The binder covered a mostly helical surface of SigI, an RNA polymerase sigma factor from Bacillota. That surface mixes aliphatic and aromatic side chains with serines, arginines and lysines, and extends onto neighbouring loops.

The target sequence was: MKNYQSLNERVIDIKNNNQEVSRLIEEYKPFIASTVENHLGRYVEYGVDDELSIAMIAFHEAIKKYDITKGNFLSFARVTVKRRLIDYYRKEQRKSSRVVHAEPIQQQDDESIDIFAAESVKEYTEAQISQWRRLEIQEIKKELELWGISFSDVAKSSPKQEGTKQTYLKAIDFIVNNPEILDIVKQRKYLPIGKITSALKISRKSIERGRNYIVAAVLILSGDYQFINEYIKWR

The starting design, an 81-residue minibinder with three helices, was: MKMTPEERKKYEKFVEAMELALDEILLIWFANPNNKELLLRLYRKLMKVLEDFMRENGLEDDPELNELREQIEENMRDVGK

Backbone model:
């Protein structure tokens, strides 16, 4: 049995191992670059832009300071990077008589910064954003392969009727919010239909029909699929 | 027919991009199963990109690209159901 380690768990396990920390940072360079570009509203390049050096330092600090009370690691890291970029431009604004992009950051709320980030994502070549998205897609694909489920299987099992979708969402919510059941799903690669149908008064046939959809949703919601979860509106 | 190293790299990057796009459309389908118009529009756009690449590079008979075409066609039929 393969034991997949979540990113949150990996960060906790490696924070005192400099080699593993460096490896994680290298793996997540596309995420770091995307975070900076979203903040600045322009493209940046490793080895060229100082902001990426600042962001890598911030990401390293996020690894060192992370614990379970901070929630999802990538969300914590994004905030940490954003704060360090804001501080950087606040310092640059004090040092410089010329104003470029730092003025809006220092004197305006985070809402203005978020607007620039959204436009940068739309205008940027897909290389950096696609790489982060690709990493998450590859991980969920591997996880589903352990169940014998392809993305095509999941898409074909997707509910077409709102009533059916709500039935599946009830099952998904029950599993995700029930640690005993979630542990069976994640560790044994088994959907305990009997426990679900007994608890929710849902027919076995309904759960069996939606098995691939329900399993995929549970794995995505309970895993380290930050990009996929932000992209997909579940409810 | 023999590809240059540059043509080989271009082909491999194109296939990789197509496979990623297919996975992304399947995730959009997963999240929006009732939006058939969006899904069919995305697949038609992807098919046009594939067909244009095949025509521009003389690859109309390429087995891997035709397998991608067949996959797109099958997915479009399944969305229509």

All structures and effects on binding described here were computed, and none was measured. Each candidate was made by mutating the running best and was then compared with it. The starting design had no reliable placement on the target, so its own contacts were unknown.

The first candidate paired N34D, in a binder loop, with D78Y, in helix 3, and predicted binding was essentially unchanged. Y78 lay against target K156 and hydrogen-bonded to its backbone, while D34 brought a negative charge close to target E162. A useful contact and a repulsion may have offset each other, but neither mutation was tested alone. Both were dropped.

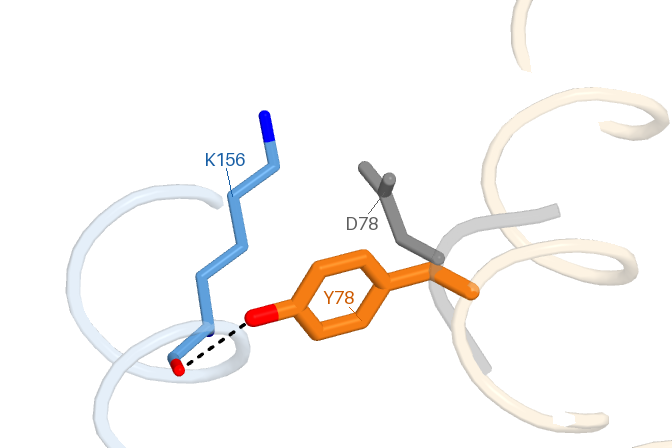
D78Y is shown with target K156, with the old side chain in gray, the new one in orange and the target in blue. Dashes in these pictures mark polar contacts in a single prediction; some don't hold up in repeat predictions, and the text doesn't count them.

L27W and F30G, both in helix 1, together gave a predicted loss. The binder still had no dependable placement, so contacts could not explain the result. In general, tryptophan needs more room than leucine, and glycine both removes a side chain and favors a helix less.

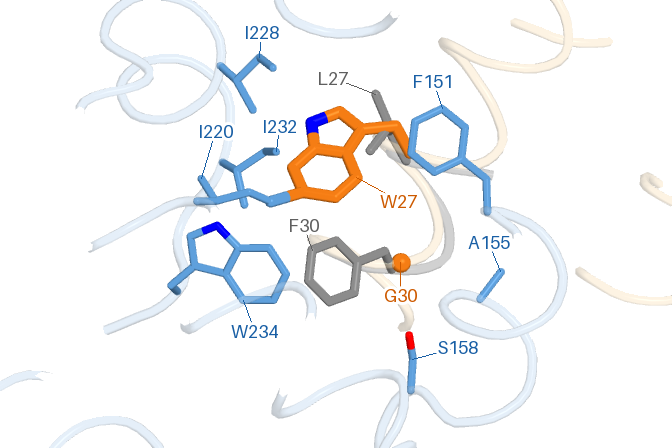
F30G and L27W are shown among target F151, A155, S158, I220, I228, I232 and W234.

K81N, at the binder's C-terminus, left the modelled interaction about as strong as before. Replacing the charged side chain with a neutral amide did not settle where the binder sat, and the starting design remained the running best.

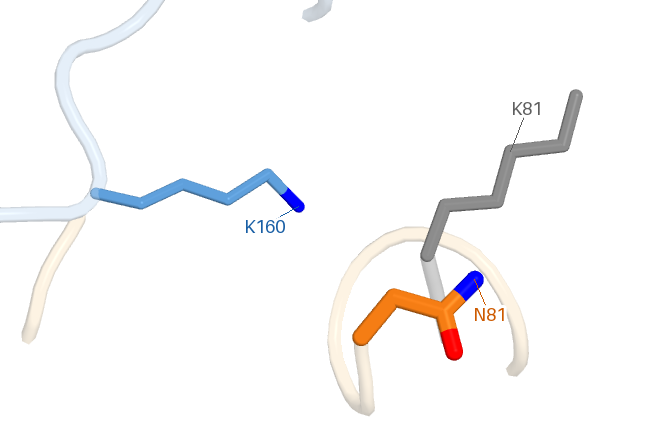
K81N is shown with target K160.

The next candidate, L27P with I28V in helix 1, was predicted to destabilize the complex. No trustworthy contacts were available before or after. Proline breaks a helix's backbone hydrogen bonding, which is a plausible cause, though its effect was not separated from that of the smaller valine.

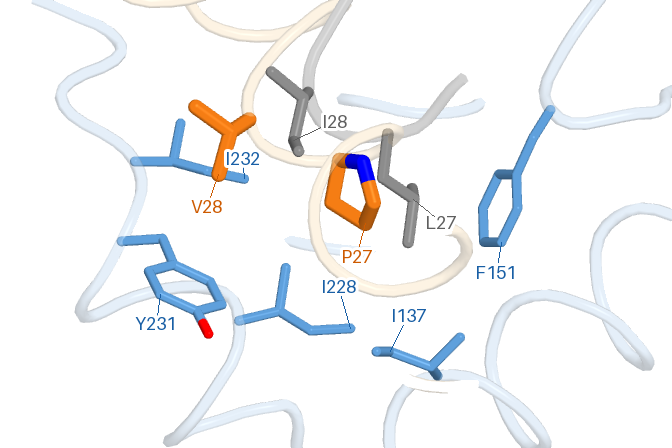
L27P and I28V appear beside target I137, F151, I228, Y231 and I232.

With D23Y, also in helix 1, predicted binding was reduced. The mutation exchanged a short acidic side chain for a large aromatic one. Because the binder's position stayed uncertain, the structure could not show whether the lost charge or the added bulk mattered.

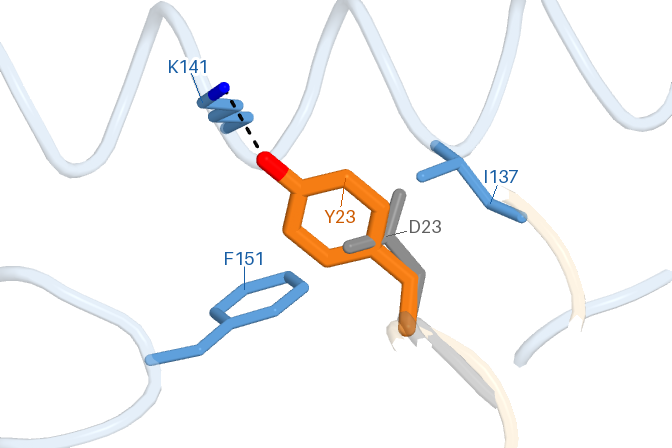
D23Y is shown with target I137, K141 and F151, with the old binder laid onto the new pose.

Combining L20F in helix 1 with N34G in the loop made no appreciable difference to predicted binding. F20 rested against target R134 and I137, and G34 had no lasting contact with the target. The pair brought no net advantage despite the ring's contacts, and it was not kept.

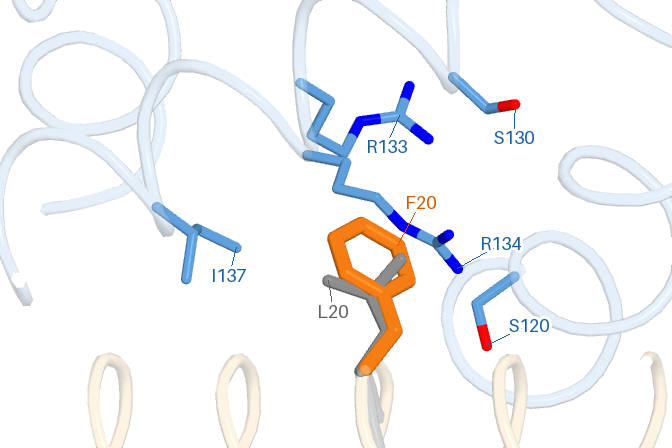
L20F is shown near target S130, R133, R134 and I137, with the old binder superimposed on the new pose.

L26Y, in helix 1, produced a large predicted gain. Whereas the leucine version had no reliable placement, the binder now took a defined position, with Y26 against target F151, S152 and A155. The broad ring probably covered this patch of one aromatic and two small side chains better than leucine could. No hydrogen bond from its hydroxyl was identified, which points to packing as the likelier reason. This candidate became the running best, and Y26 was carried forward.

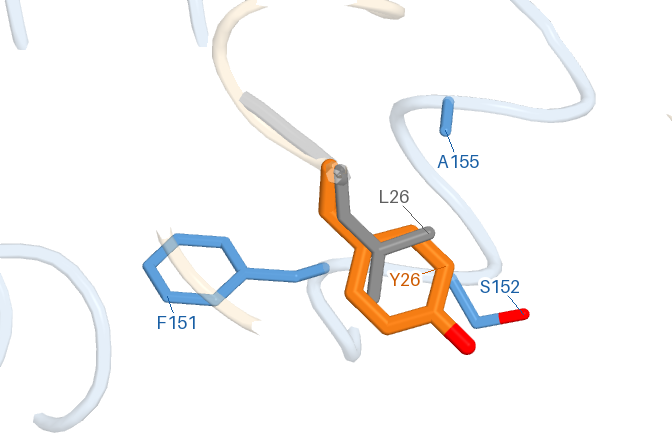
L26Y is shown with target F151, S152 and A155, with the old binder laid onto the new pose.

D23W and A31L, introduced together in helix 1, made the modelled interaction much weaker. In the running best, D23 formed a salt bridge with target K141 and touched I137 and F151, while binder A31 fitted against target I232 and W234. After the mutations, the binder could no longer be placed with confidence. Both put larger side chains into occupied space and one removed a charge pair, so crowding, the lost salt bridge or both may have been responsible.

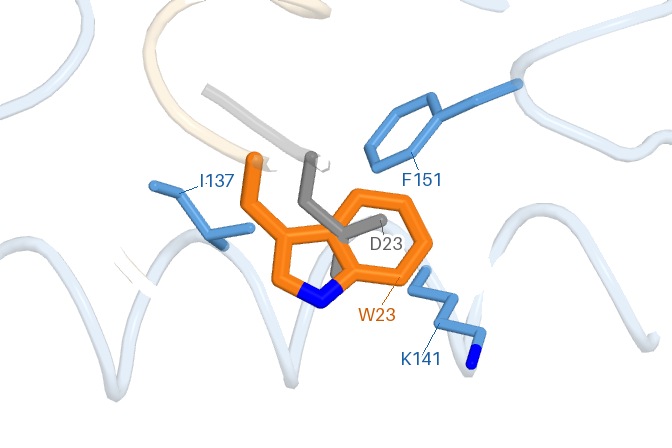
D23W appears with target I137, K141 and F151.

P33Y, in the loop after helix 1, sharply reduced predicted binding. The proline had rested on target S158 and P159. The tyrosine instead reached target P159, K160 and K165 and hydrogen-bonded to E162, but the binder shifted. Binder F14 lost its packing with target V121, binder E24 its packing with target R133, and binder N34 its hydrogen bond to the backbone of target K160. The compact, rigid proline may have held the loop in a shape that suited the wider interface.

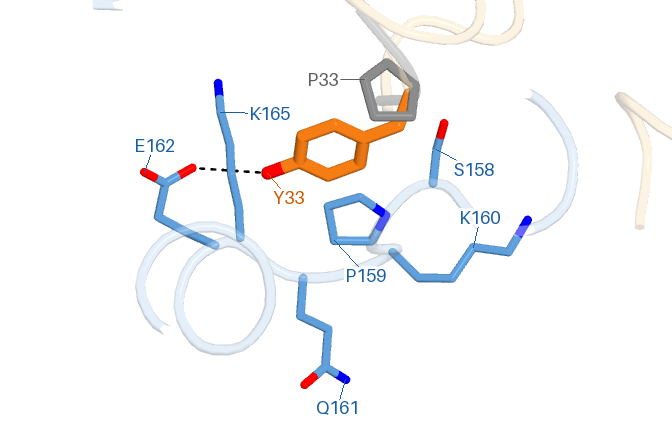
P33Y is shown along target S158, P159, K160, Q161, E162 and K165.

The helix 1 pair F30K and A31W brought a large predicted loss. F30 had occupied a hydrophobic pocket lined by target V154, Y213, A216, A217, I220 and W234, with binder A31 next to target I232 and W234. The mutated binder had no well-defined position. Burying a lysine's charge would be costly, and tryptophan might not fit where alanine had, but the candidate did not distinguish these explanations.

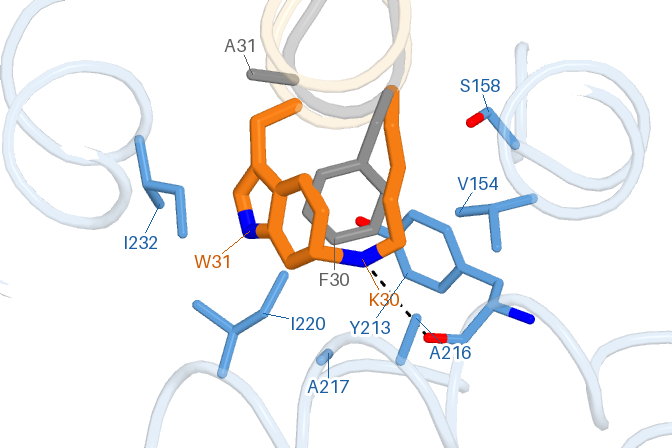
F30K and A31W are shown among target V154, S158, Y213, A216, A217, I220 and I232.

When A17R in helix 1 was combined with E64I in helix 3, the modelled interaction got weaker. A17 had touched target V121, whereas the arginine found no stable partner, and position 64 made no persistent target contact in either form. The binder moved, separating its F14 from target V121 and its L20 and D23 from target I137. The long arginine may have suited that close approach poorly, although an indirect effect of E64I could not be excluded.

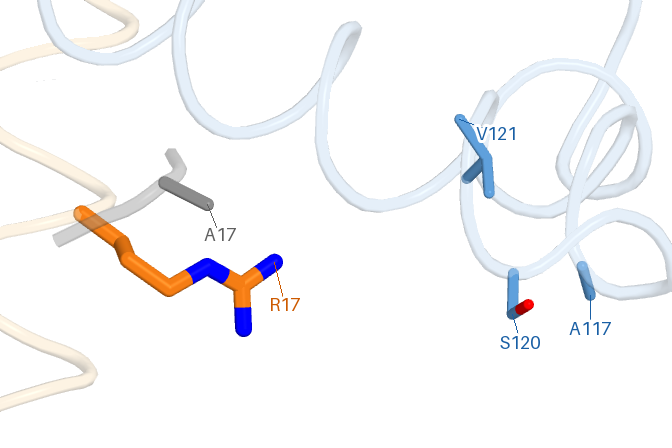
A17R is shown near target A117, S120 and V121.

D23E, which lengthened a helix 1 side chain by one methylene group, was predicted to destabilize the complex greatly. Glutamate kept the salt bridge with target K141 and the packing against I137 and F151. However, the binder shifted: its F30 backbone gained a hydrogen bond to target S158, while its E24 lost both its packing and its salt bridge with target R133. The extra length apparently preserved local contacts at a neighbour's expense, suggesting that reach mattered here as well as charge.

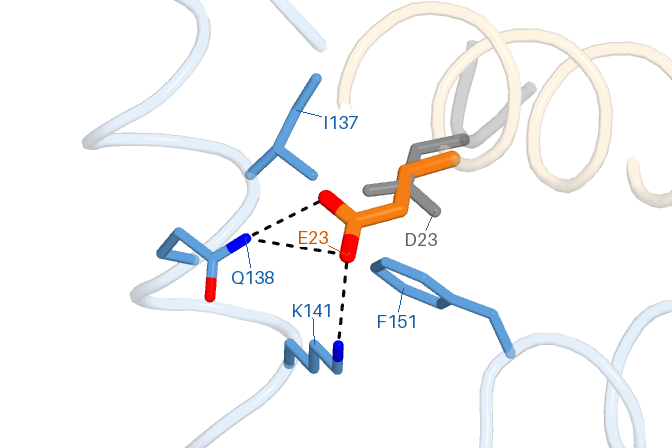
D23E appears beside target I137, Q138, K141 and F151.

A21N and I28L, both in helix 1, improved predicted binding. A21 had only grazed target F116 and A117, whereas the asparagine hydrogen-bonded to target R134 and the backbone of I113. L28 kept the isoleucine's contact with target Y231 and added F116.

The binder also repositioned. Its A17 met target I113, its D23 hydrogen-bonded to target Q138, and its E24 came against target F116. Packing was lost between binder F14, L20 and E24 and target V121, I137 and R133, respectively. The amide's hydrogen bonds and leucine's different branching could each have helped, and both mutations passed into the new running best.

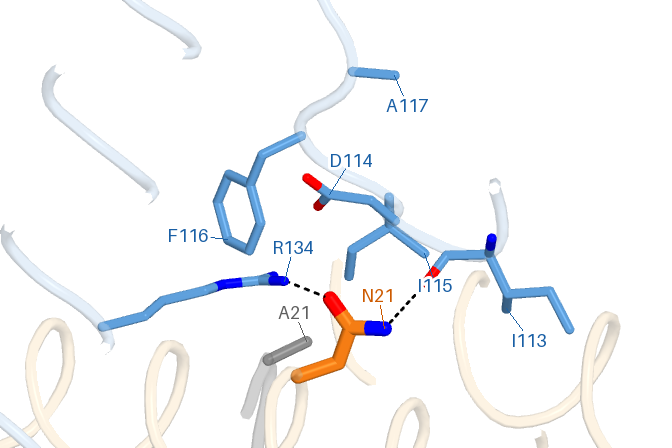
A21N is shown with target I113, D114, I115, F116, A117 and R134.

L22I, in helix 1, gave neither a clear predicted gain nor a loss. Neither isomer engaged the target consistently. Binder F14, A17 and N21 lost their contacts with target I113, which suggested that these contributed little. The mutation was not retained.

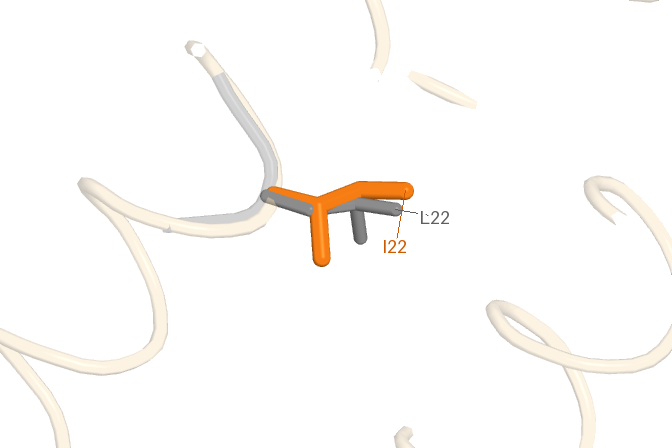
L22I is shown with no target residue close enough to be drawn.

After V49I, in helix 2, predicted binding was about the same. Valine had touched target I113, while the larger isoleucine made no sustained contact. This again suggested that contact with I113 was dispensable, and the running best stayed as it was.

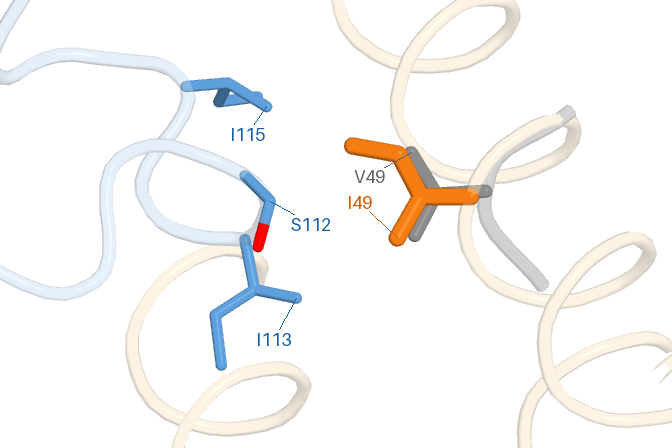
V49I appears near target S112, I113 and I115.

K13G and F30M, in helix 1, made the modelled interaction stronger. Glycine gave up the lysine's salt bridges with target D110 and E111 and formed no steady contact in their place. Methionine stayed in the phenylalanine's pocket, touching target V154, Y213, I220, I232 and W234, but no longer A216 or A217. Elsewhere, binder L20 gained packing with target Q138 and binder A31 with target Y231, while binder F14, A17 and N21 let go of target I113. A flexible hydrophobic side chain may have let the helix settle more comfortably, but the contacts did not fully explain the gain, and neither mutation was tested alone. Both were kept.

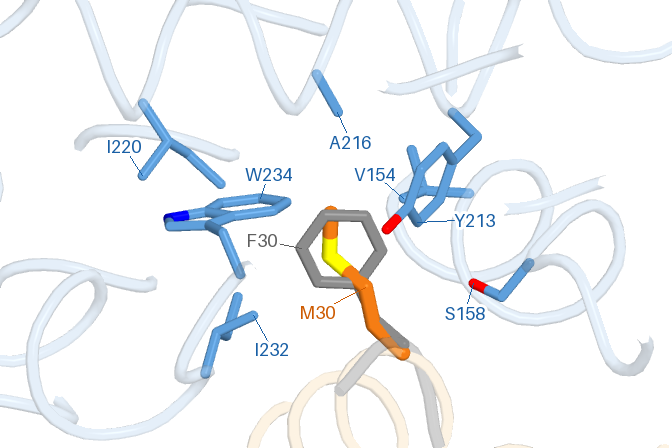
F30M is shown among target V154, S158, Y213, A216, I220, I232 and W234.

That candidate was the best overall. It carried K13G, A21N, L26Y, I28L and F30M, had a confidently modelled interface, and showed a large predicted gain over the start.

Its sequence was: MKMTPEERKKYEGFVEAMELNLDEIYLLWMANPNNKELLLRLYRKLMKVLEDFMRENGLEDDPELNELREQIEENMRDVGK

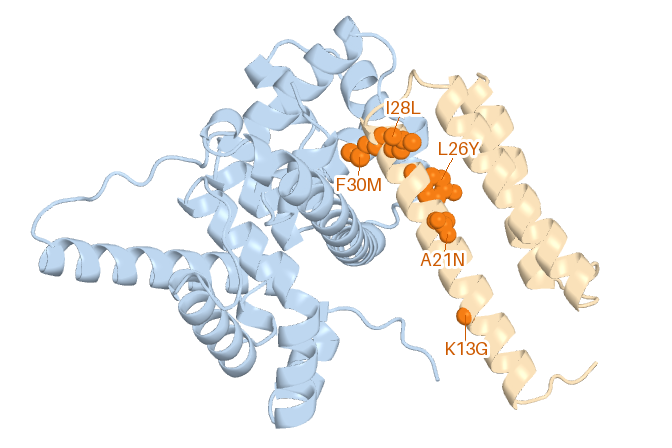
The whole final complex is shown with the target in pale blue, the binder in pale orange and the side chains that differ from the start as orange spheres.

The predictions favored a binder that laid the hydrophobic face of helix 1 across the target's nonpolar surface. Tyrosine at binder position 26, against target F151, S152 and A155, had the clearest support, as the only single mutation to give a predicted gain. Binder L27 sat among target I137, F151, I228, Y231 and I232, and binder W29 covered target A155 and K156. Position 30 suited a hydrophobic side chain, phenylalanine or methionine, in the pocket around target V154, I220 and W234. Beside it, the best design kept a small alanine at position 31.

Around this core, the favored design met the target's basic residues with acidic and polar ones. Binder D23 paired with target K141, binder E24 with target R133 and R134, and binder E74 and D78 with target K156, while binder N21 hydrogen-bonded to target R134. In the loop, binder P33 and N34 lay against target K160. Contacts with target D110, E111 and I113 appeared expendable.

The predictions argued most directly against replacing binder D23 with a longer or bulkier residue, even glutamate, and against tyrosine at position 33. With less certainty, because the mutations came in pairs, they also disfavored tryptophan or proline at 27, glycine or lysine at 30, large side chains at 31 and arginine at 17.